# Reading a Binding Surface, One Mutation at a Time

What does a small protein have to cover on this target? Mostly helix: a greasy stretch of leucine, tryptophan, methionine, isoleucine and phenylalanine, with acidic and basic side chains set among it. The target is a roadblock/LC7 domain-containing protein from Gammaproteobacteria, and the binder is a three-helix minibinder of 76 residues. Every structure and every outcome here is computed, taken from a model's own scoring of the interface, not measured; whether any of these designs really binds is unknown.

Target sequence: MNNPIDPLKSNTLMARCHESLLATTQQSDNLSYMILSTSDGYVISHTVPFDTTADPKRLAAMAASFAGIGSSLAAETQLEEVEGNIIESKNGFVGCHLIRTDTMDAVLLGVFNQHTTHGLALWMLKKASGDIREIMTIFSS

Starting binder sequence: DEDDFEEFLEEAGFDLEELKIIEAFLKRQLEFAEDLLKDGGLTPEEREKAEKFKARVEIEMEILRRAIERKKKEEQ

The two are predicted to dock like this:
């Protein structure tokens, strides 16, 4: 079966992305959960716990809007190649990071608890996004 | 994707506690890469790419180990 996405390859890609998000989230004291979505705000995968009131579908749509507003603001201030946005709160951080590949674009949203510092949140989000980008590159053919 | 991890660590100014959190993160990524390579269903091309991914994480771990050593000396 040929491109753009082979159903078997797409299922493998989804599974590997989910495994990556789980590995990142489950073994981190700083990261509460992540949501991977398309640039249009559709959920690809997430690690939102069942016992939270967070709605992955709503958060994915909001992440796409957040990324879009950040890109518009960067363009207006003559910043190029936007990588992401972050919101700092008294009890943590929420941020998004853009993922661009030859075959697809995505947004990774991460929610970090109050034990996280600003620099760690940025690094963890960037690194987790890079891992997803690598998986998409590996399994996109 | 260019590896500018060493430059990032120098500019970020992480303390030792933060560097150890980063180290734990990279160790989990290495475990993920190793688990990926145990999958018998990988094509030769997928295996090659996964091995390159693992190698990049190993390079990052070495860079981080040196940064931790430097930070320990600064705090003596």
């Amino acid at each position: 079966m040929n491109n753009p996405i082979d159903p078997l390859k797409s299922n493998t890609l989804m599974a590997r992305c989910h495994e990556s998000l789980l590995a990142t989230t489950q073994q981190s004291d700083n990261l509460s959960y992540m949501i991977l979505s398309t640039s249009d705000g559709y959920v690809i995968s997430h690690t939102v716990p069942f016992d939270t009131t967070a709605d992955p579908k709503r958060l994915a749509a909001m992440a796409a809007s957040f990324a879009g507003i950040g890109s518009s603001l960067a363009a207006e201030t003559q910043l190029e190649e936007v990588e992401g946005n972050i919101i700092e709160s008294k009890n943590g951080f929420v941020g998004c990071h853009l993922i661009r590949t030859d075959t697809m674009d995505a947004v990774l949203l991460g929610v970090f608890n109050q034990h996280t510092t600003h620099g760690l949140a940025l690094w963890m989000l960037k690194k987790a996004s890079g891992d997803i980008r690598e998986i998409m590159t590996i399994f996109s053919s | 994707d260019e590896d500018d991890f060493e430059e990032f660590l120098e500019e970020a100014g992480f303390d030792l506690e933060e560097l150890k959190i980063i180290e734990a993160f990279l160790k989990r990524q290495l475990e993920f890469a190793e688990d990926l390579l145990k999958d018998g269903g990988l094509t030769p091309e997928e295996r090659e790419k996964a091995e390159k991914f693992k190698a990049r994480v190993e390079i990052e771990m070495e860079i981080l180990r040196r940064a931790i050593e430097r930070k320990k000396k600064e705090e003596q």

Where does the starting binder touch? Its Phe5 and Phe8, on helix 1, rest against target Trp123. Helix 2 supplies the broad middle: Ile21 and Ile22 meet target Leu120, Phe25 covers target Thr24, Trp123, Met124 and Lys127, and Phe32 reaches target Glu19, Ser20 and Ile135. Helix 3 adds Lys49 near target Thr137 and Ile138, Phe53 near target Asp131 and Glu134, and Glu60, which pairs with target Lys127. This design is the first template.

## 1. Leu36Ile and Phe53Tyr

What happens if Leu36 on helix 2 becomes isoleucine while Phe53 on helix 3 becomes tyrosine? The variant is predicted to bind better, and both mutations enter the template. Ile36 keeps its predecessor's contacts with target Arg16 and Phe139. Tyr53 hydrogen-bonds to target Asp131, still touches Glu134 and adds Ile138. Tyrosine probably suits this mixed spot because it is both aromatic and polar, though the two mutations were not tested apart.

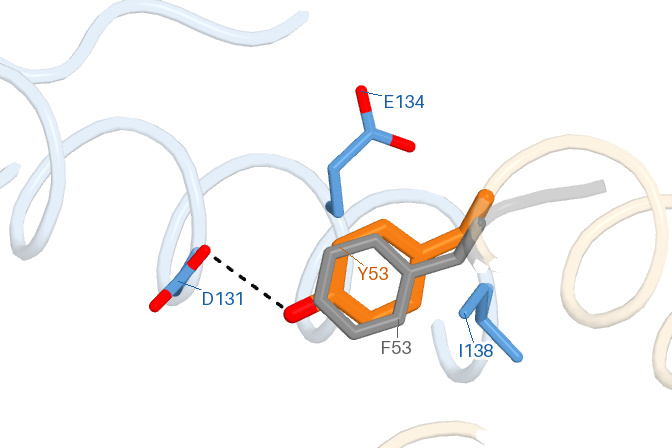
Close-up of Phe53Tyr, with the old side chain in gray, the new one in orange and target residues Asp131, Glu134 and Ile138 in blue. Dashes in these pictures mark polar contacts in a single prediction; some don't hold up in repeat predictions, and the text doesn't count them.

## 2. Ile21Leu, Phe25Leu, Lys49Arg and Glu60Lys

Can helix 2 take leucine at both 21 and 25, while helix 3 takes Arg49 and Lys60? This variant is predicted to bind worse, so the template stands. Leu21 still meets target Leu120 and adds Ser28. Leu25 keeps Thr24 and Trp123 and gains Gln27, but loses Met124 and Lys127. Arg49 holds on to the backbone of Thr137 and adds those of Ile138 and Ser140. Lys60, however, has no lasting contact where Glu60 had paired with target Lys127; two positive charges would be expected to repel. Which of the four matters most stays open.

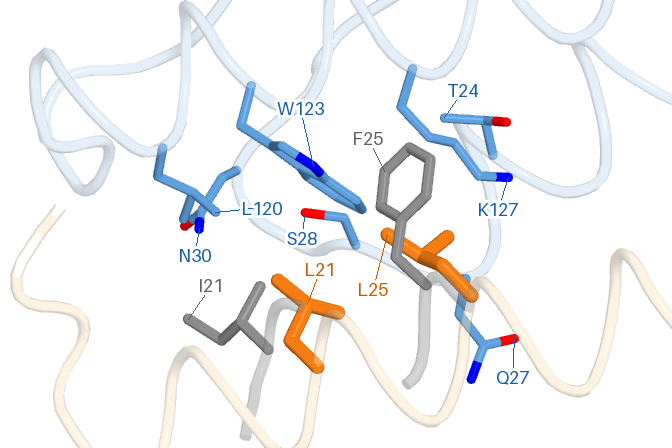
Close-up of Phe25Leu and Ile21Leu, with target residues Thr24, Gln27, Ser28, Asn30, Leu120, Trp123 and Lys127.

## 3. Phe25Trp, Leu26Glu, Glu46Phe and Arg56His

What if Phe25 grows to tryptophan, Leu26 turns acidic, Glu46 turns aromatic and Arg56 becomes histidine? The prediction is far worse binding, and the template is kept. In the template, Phe25 and Leu26 both touch target Trp123, Glu46 lies by Ile138 and Phe139, and Arg56 pairs with Glu134. For the variant, the model settles on no placement it trusts, so the new contacts cannot be read. A charged Glu26 facing greasy Trp123 is one plausible burden, but four changes at once hide the share of each.

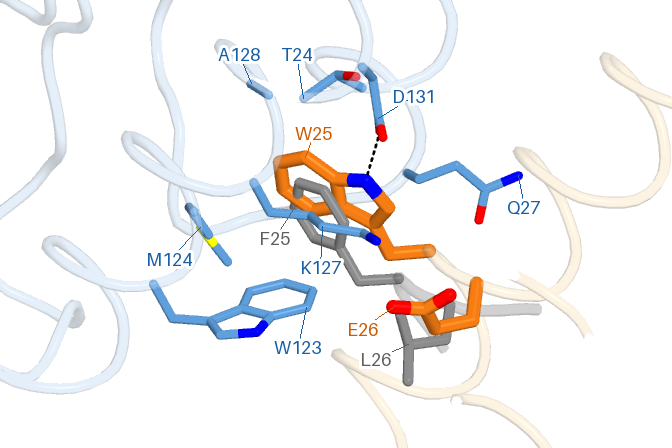
Close-up of Phe25Trp and Leu26Glu, with target residues Thr24, Gln27, Trp123, Met124, Lys127, Ala128 and Asp131.

## 4. Lys49Leu and Glu60Tyr

Does helix 3 need its charges at 49 and 60, or will leucine and tyrosine serve? With both replaced, the variant is predicted to bind worse, and the template does not change. Lys49 had hydrogen-bonded to the backbone of target Thr137 while touching Thr137 and Ile138; Leu49 keeps only Ile138. Tyr60 finds no steady partner, so the salt bridge to target Lys127 is gone. Losing two polar links probably costs more than the extra greasiness returns, though the pair cannot be separated.

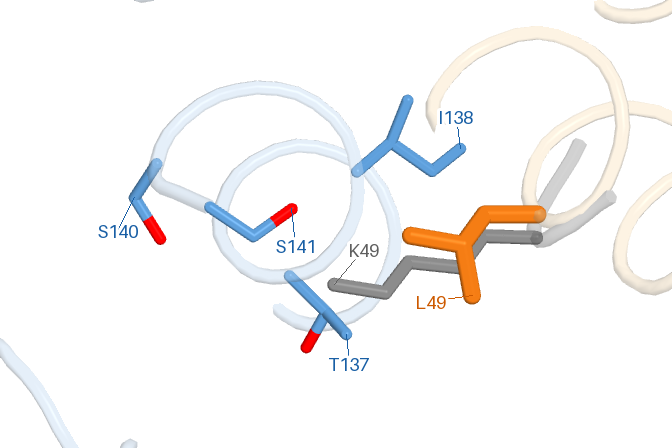
Close-up of Lys49Leu, with target residues Thr137, Ile138, Ser140 and Ser141.

## 5. Ile22Leu and Asp39Glu

How does the template respond to two conservative mutations, Ile22Leu on helix 2 and Asp39Glu in the loop after it? It is predicted to bind worse with them, and neither is carried forward. Leu22 still meets target Trp123 but no longer Leu120. Glu39 preserves the salt bridge with target Arg16, as its matching charge would suggest. Nearby, though, binder Asp35 loses its own salt bridge with Arg16, and Ile36 loses target Phe139. The poorer fit at this end may explain the result, without saying which mutation caused it.

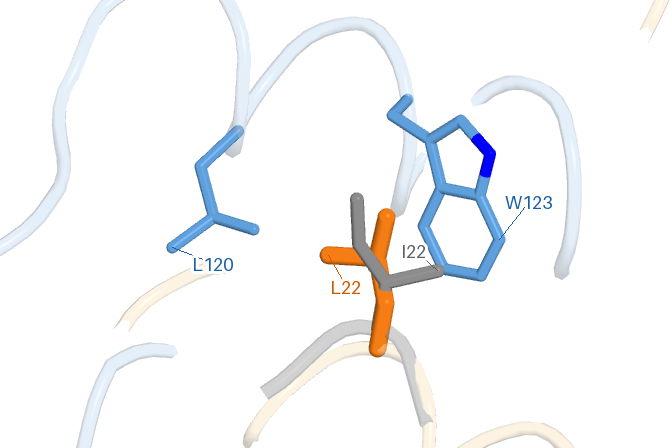
Close-up of Ile22Leu, with target residues Leu120 and Trp123.

## 6. Ile21Gln and Ala50Pro

What if helix 2 offers a polar Gln21 to the target, and helix 3 receives a proline at 50? This variant is predicted to bind far worse, so the template holds. Ile21 had rested on target Leu120, and Ala50 was only just within reach of Ile138. No reliable placement emerges for the new side chains. Proline tends to disrupt a helix, which may be part of the trouble, but Gln21 was changed at the same time.

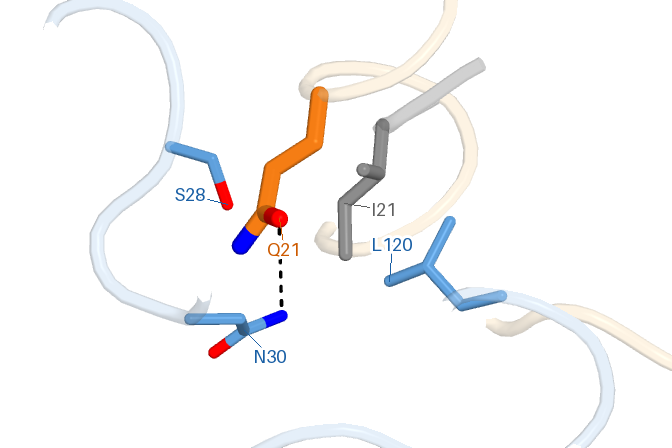
Close-up of Ile21Gln, with target residues Ser28, Asn30 and Leu120.

## 7. Ile22Val and Arg56Lys

And if Ile22 is trimmed to valine while Arg56 becomes lysine? The predicted binding is essentially unchanged, so the template stays as it was. Val22 keeps target Trp123 and gives up Leu120. Lys56 still pairs with target Glu134, although it also sits near the like charge of target Arg133. Preserving the positive charge at 56 probably helps the variant hold level.

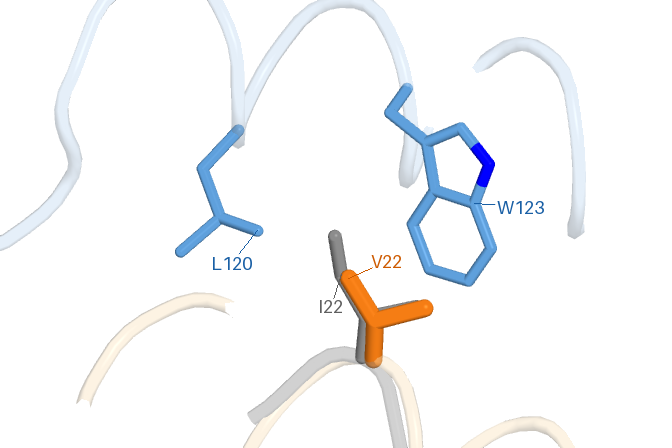
Close-up of Ile22Val, with target residues Leu120 and Trp123.

## 8. Phe32Thr

How much does the template rely on the large ring at 32, on helix 2? Replace it with threonine, and nothing else, and the variant is predicted to bind worse; Phe32 stays. The phenylalanine had covered target Arg16, Glu19, Ser20 and Ile135, while Thr32 has no steady contact with any of them. The salt bridge between binder Asp39 and target Arg16 goes too. Threonine is probably just too small to fill the space.

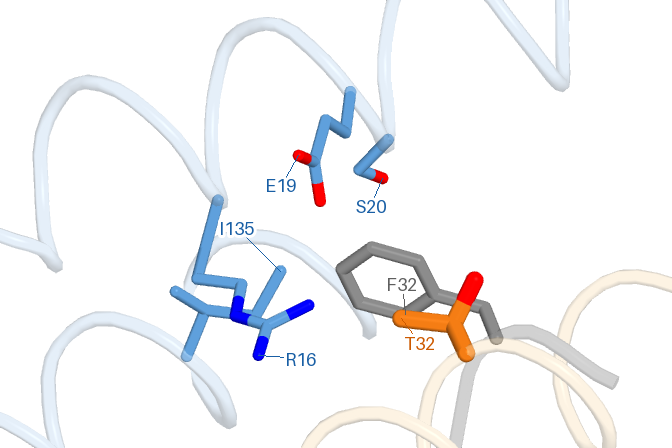
Close-up of Phe32Thr, with target residues Arg16, Glu19, Ser20 and Ile135.

## 9. Phe25Leu and Lys49Met

Can Leu25 work when its partner is Met49? Together they are predicted to bind worse than the template, which is retained. Leu25 again touches target Thr24, Gln27 and Trp123 but misses Met124 and Lys127. Met49 still lies against Thr137 and Ile138, yet the hydrogen bond to the backbone of Thr137 is lost, as expected for a side chain without a charged amine. Either loss could be responsible.

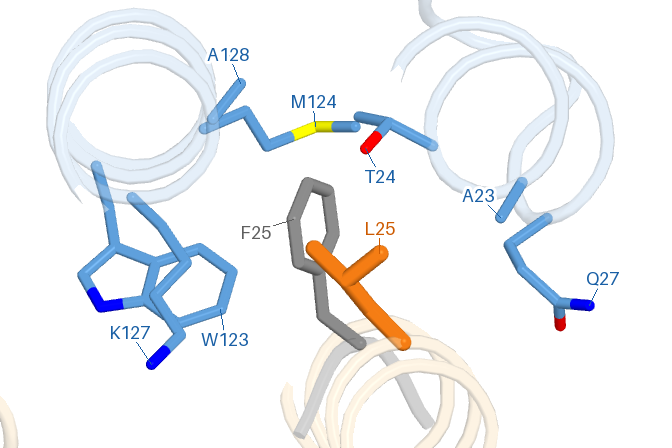
Close-up of Phe25Leu, with target residues Ala23, Thr24, Gln27, Trp123, Met124, Lys127 and Ala128.

## 10. Phe25Met

What does methionine do at 25 when it is the only mutation? The model sees no real difference in binding, and the template keeps Phe25. Met25 holds target Trp123, Met124 and Lys127, adds Gln27 and Ala128, and lets go of Thr24. Its long, greasy side chain seems able to cover about as much as the phenylalanine did.

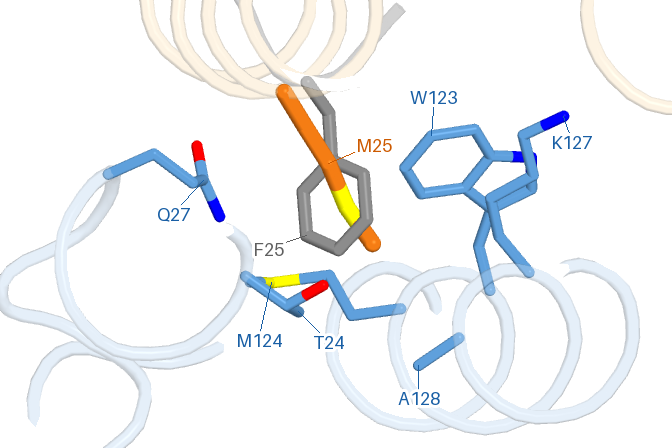
Close-up of Phe25Met, with target residues Thr24, Gln27, Trp123, Met124, Lys127 and Ala128.

## 11. Phe14Val, Glu18Arg, Ile22Leu and Glu46Arg

What follows from a smaller Val14 in the first loop, arginine at both 18 and 46, and Leu22? Far worse predicted binding, and none of the four is kept. In the template, Phe14 touches target Gly119, Glu18 hydrogen-bonds to Thr117, Ile22 meets Leu120 and Trp123, and Glu46 lies by Ile138 and Phe139. The model gives no trustworthy new arrangement. Two reversed charges may unsettle the interface, but the blame cannot be divided.

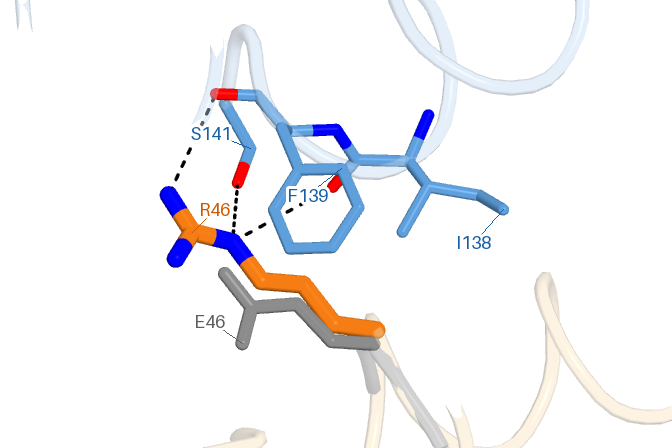
Close-up of Glu46Arg, with target residues Ile138, Phe139 and Ser141.

## 12. Tyr53Arg

Position 53 faces two acidic target residues, so how does a positive arginine fare there? Alone in the template, it is predicted to bind far worse, and Tyr53 remains. Arg53 does form a salt bridge with target Asp131 and still touches Glu134. But the contact with Ile138 disappears, and so does the hydrogen bond from Lys49 to the backbone of Thr137. Charge attraction apparently does not replace the aromatic ring.

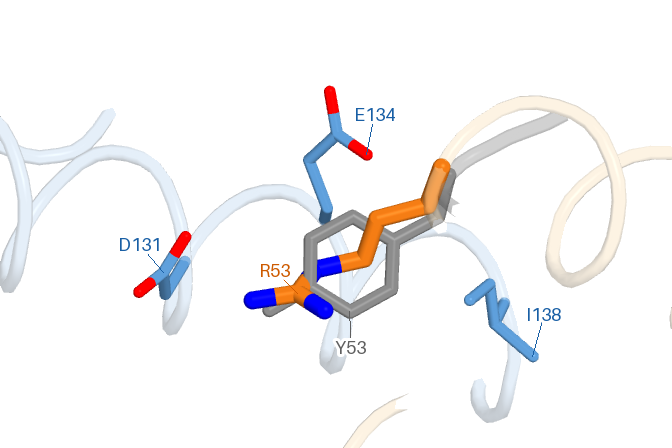
Close-up of Tyr53Arg, with target residues Asp131, Glu134 and Ile138.

## 13. Phe8Met, Ala24Arg, Ala33Phe and Glu46Gln

What if Phe8 becomes methionine, Ala24 arginine, Ala33 phenylalanine and Glu46 glutamine? This variant is predicted to bind far better, and all four mutations join the template. Met8 still meets target Trp123. Arg24 hydrogen-bonds to the backbone of target Gln27. Phe33 comes just within reach of Asp131, Glu134, Ile135 and Ile138, where alanine had no steady contact. Gln46 keeps Ile138 but loses Phe139, and Arg56 drops its salt bridge with Glu134. The added greasy surface of Phe33 may help, yet these modest contact changes do not fully account for so large a gain.

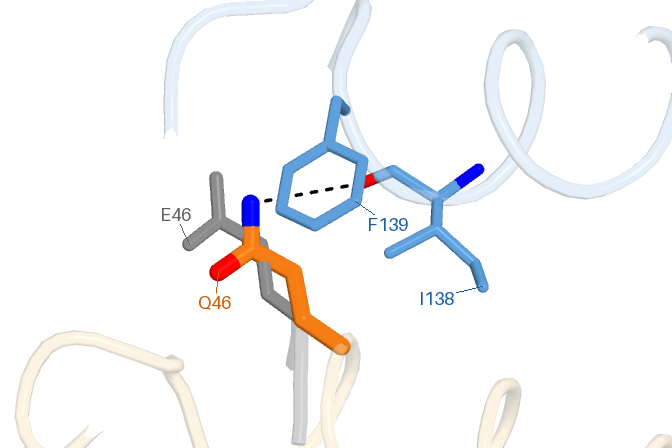
Close-up of Glu46Gln, with target residues Ile138 and Phe139.

## 14. Ile22Met

With leucine and valine already tried at 22, what does methionine do? As a single mutation it is predicted to bind better, and Met22 enters the template. It touches both target Leu120 and Trp123, as Ile22 did, whereas Leu22 and Val22 had kept only Trp123 where their contacts could be read. Gln29 now hydrogen-bonds to the backbone of target Lys127, and Tyr53 to that of Asp131, while Met8 loses Trp123. A longer, flexible greasy side chain may simply fit better here.

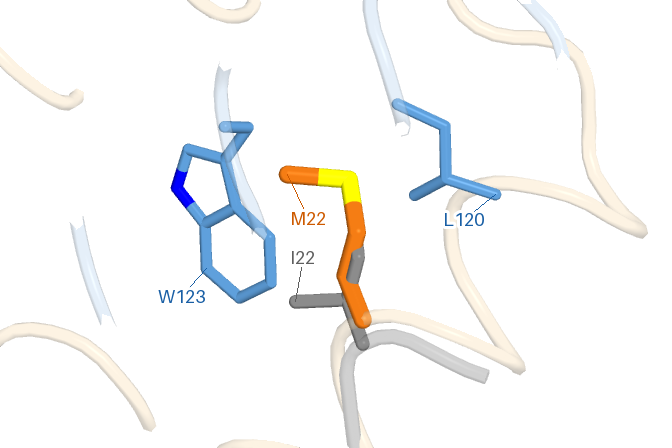
Close-up of Ile22Met, with target residues Leu120 and Trp123.

## 15. Leu26Ile and Leu64Ile

Does it matter which greasy isomer sits at 26 on helix 2 and 64 on helix 3? The variant with isoleucine at both is predicted to bind worse, so both leucines stay. Ile26 still meets target Trp123, and position 64 has no steady target contact before or after. The one visible loss is the hydrogen bond from Gln29 to the backbone of Lys127. The contacts explain little beyond that.

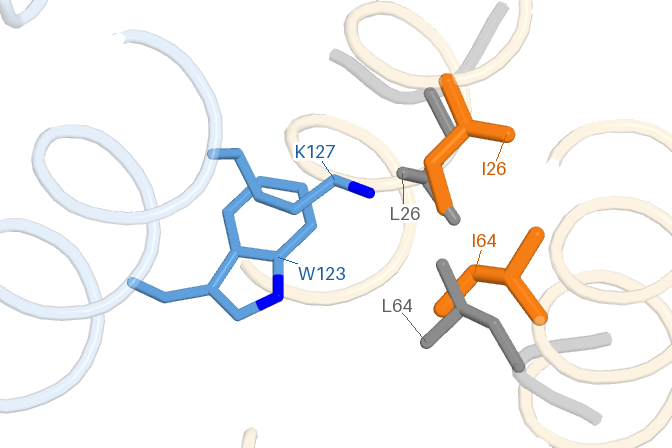
Close-up of Leu26Ile and Leu64Ile, with target residues Trp123 and Lys127.

## 16. Phe33Tyr and Tyr53Arg

Could a tyrosine at 33 take over the polar role of Tyr53, leaving 53 free to be arginine? The prediction is worse binding, and the template keeps Phe33 and Tyr53. Tyr33 does hydrogen-bond to target Asp131, but it loses Glu134. Arg53 touches only Glu134, giving up both of Tyr53's hydrogen bonds at Asp131. Arg24 gains a salt bridge with target Asp29, while Gln29 loses the backbone of Lys127. One polar ring probably does not make up for the other.

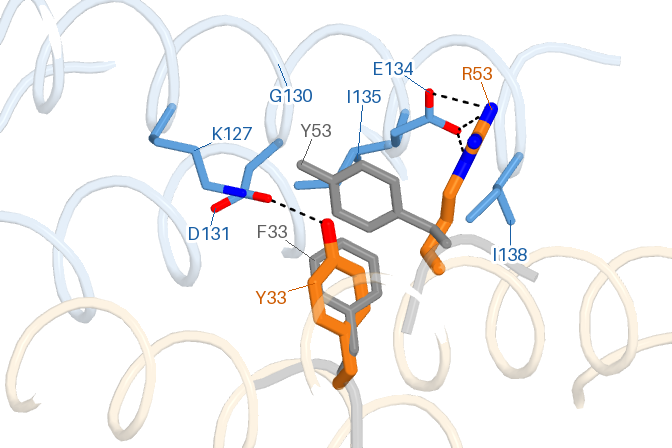
Close-up of Tyr53Arg and Phe33Tyr, with target residues Lys127, Gly130, Asp131, Glu134, Ile135 and Ile138.

## 17. Leu42Tyr, Lys49Asn, Tyr53Arg and Arg56Lys

What if the loop takes Tyr42 while helix 3 takes Asn49, Arg53 and Lys56? This variant is predicted to bind far worse, and the template is untouched. The whole binder shifts on the target. Tyr42 trades target Phe139 for Ile138, Asn49 is left at the edge of Glu134 without Thr137 or Ile138, and Arg53 pairs with Glu134 instead of holding Asp131. Position 56 has no steady contact either way. Losing the tyrosine ring at 53 is again a likely cost, but the shift blurs every individual cause.

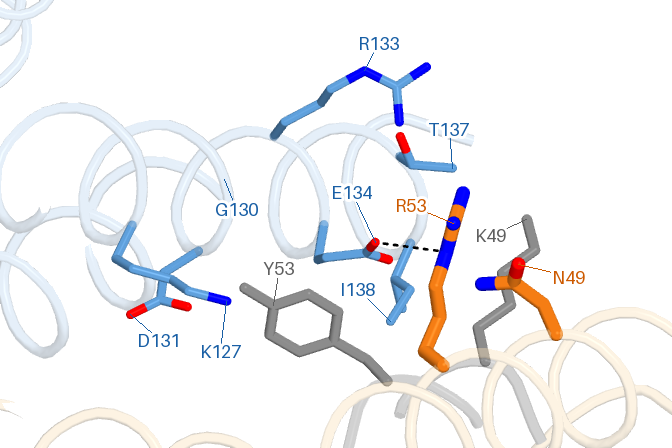
Close-up of Tyr53Arg and Lys49Asn, with target residues Lys127, Gly130, Asp131, Arg133, Glu134, Thr137 and Ile138.

## 18. Glu18Asp and Asp35Glu

What if two acids on helix 2 trade lengths, Glu18 shortening to aspartate and Asp35 lengthening to glutamate? Predicted binding stays about level, and the template remains as it is. Asp18 keeps the hydrogen bond to target Thr117, though not the closer contact around it, and position 35 has no steady contact in either form. Keeping the acidic group at 18 probably matters more than its reach.

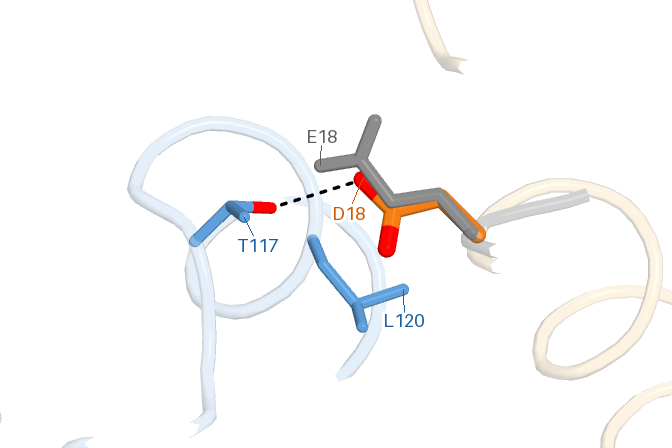
Close-up of Glu18Asp, with target residues Thr117 and Leu120.

## What this target wants from a binder

The best design overall is the template that gained Met22. It differs from the start by Phe8Met, Ile22Met, Ala24Arg, Ala33Phe, Leu36Ile, Glu46Gln and Phe53Tyr, and is predicted to bind far better.

Final binder sequence: DEDDFEEMLEEAGFDLEELKIMERFLKRQLEFFEDILKDGGLTPEQREKAEKYKARVEIEMEILRRAIERKKKEEQ

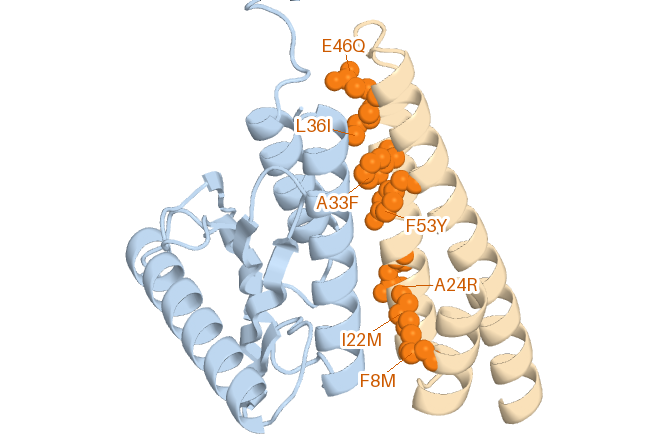
The whole final complex, with the target in pale blue, the binder in pale orange and the side chains that differ from the start as orange spheres.

Which positions carry the interface? On helix 2, the predictions favor large greasy side chains facing target Leu120, Trp123 and Met124: methionine at 22, and phenylalanine at 25, where methionine does about as well. Phe32 should stay big, since threonine alone weakens the prediction. Phe33 arrived in a much improved group, so its own share is unproven.

On helix 3, the clearest preference is tyrosine at 53, aromatic and polar beside target Asp131 and Glu134. Arginine there fares worse every time, including alone. The predictions also lean toward Lys49 near target Thr137 and Glu60 opposite target Lys127, but their replacements were always tested in company. An acid at 18 suits target Thr117, and either acid at 39 can pair with target Arg16.

What should be avoided? Arginine at 53 and a small side chain at 32 have the firmest case against them. Acid at 26, glutamine at 21 and proline at 50 appear only in variants predicted to bind far worse, so caution is sensible, but the individual blame remains unsettled.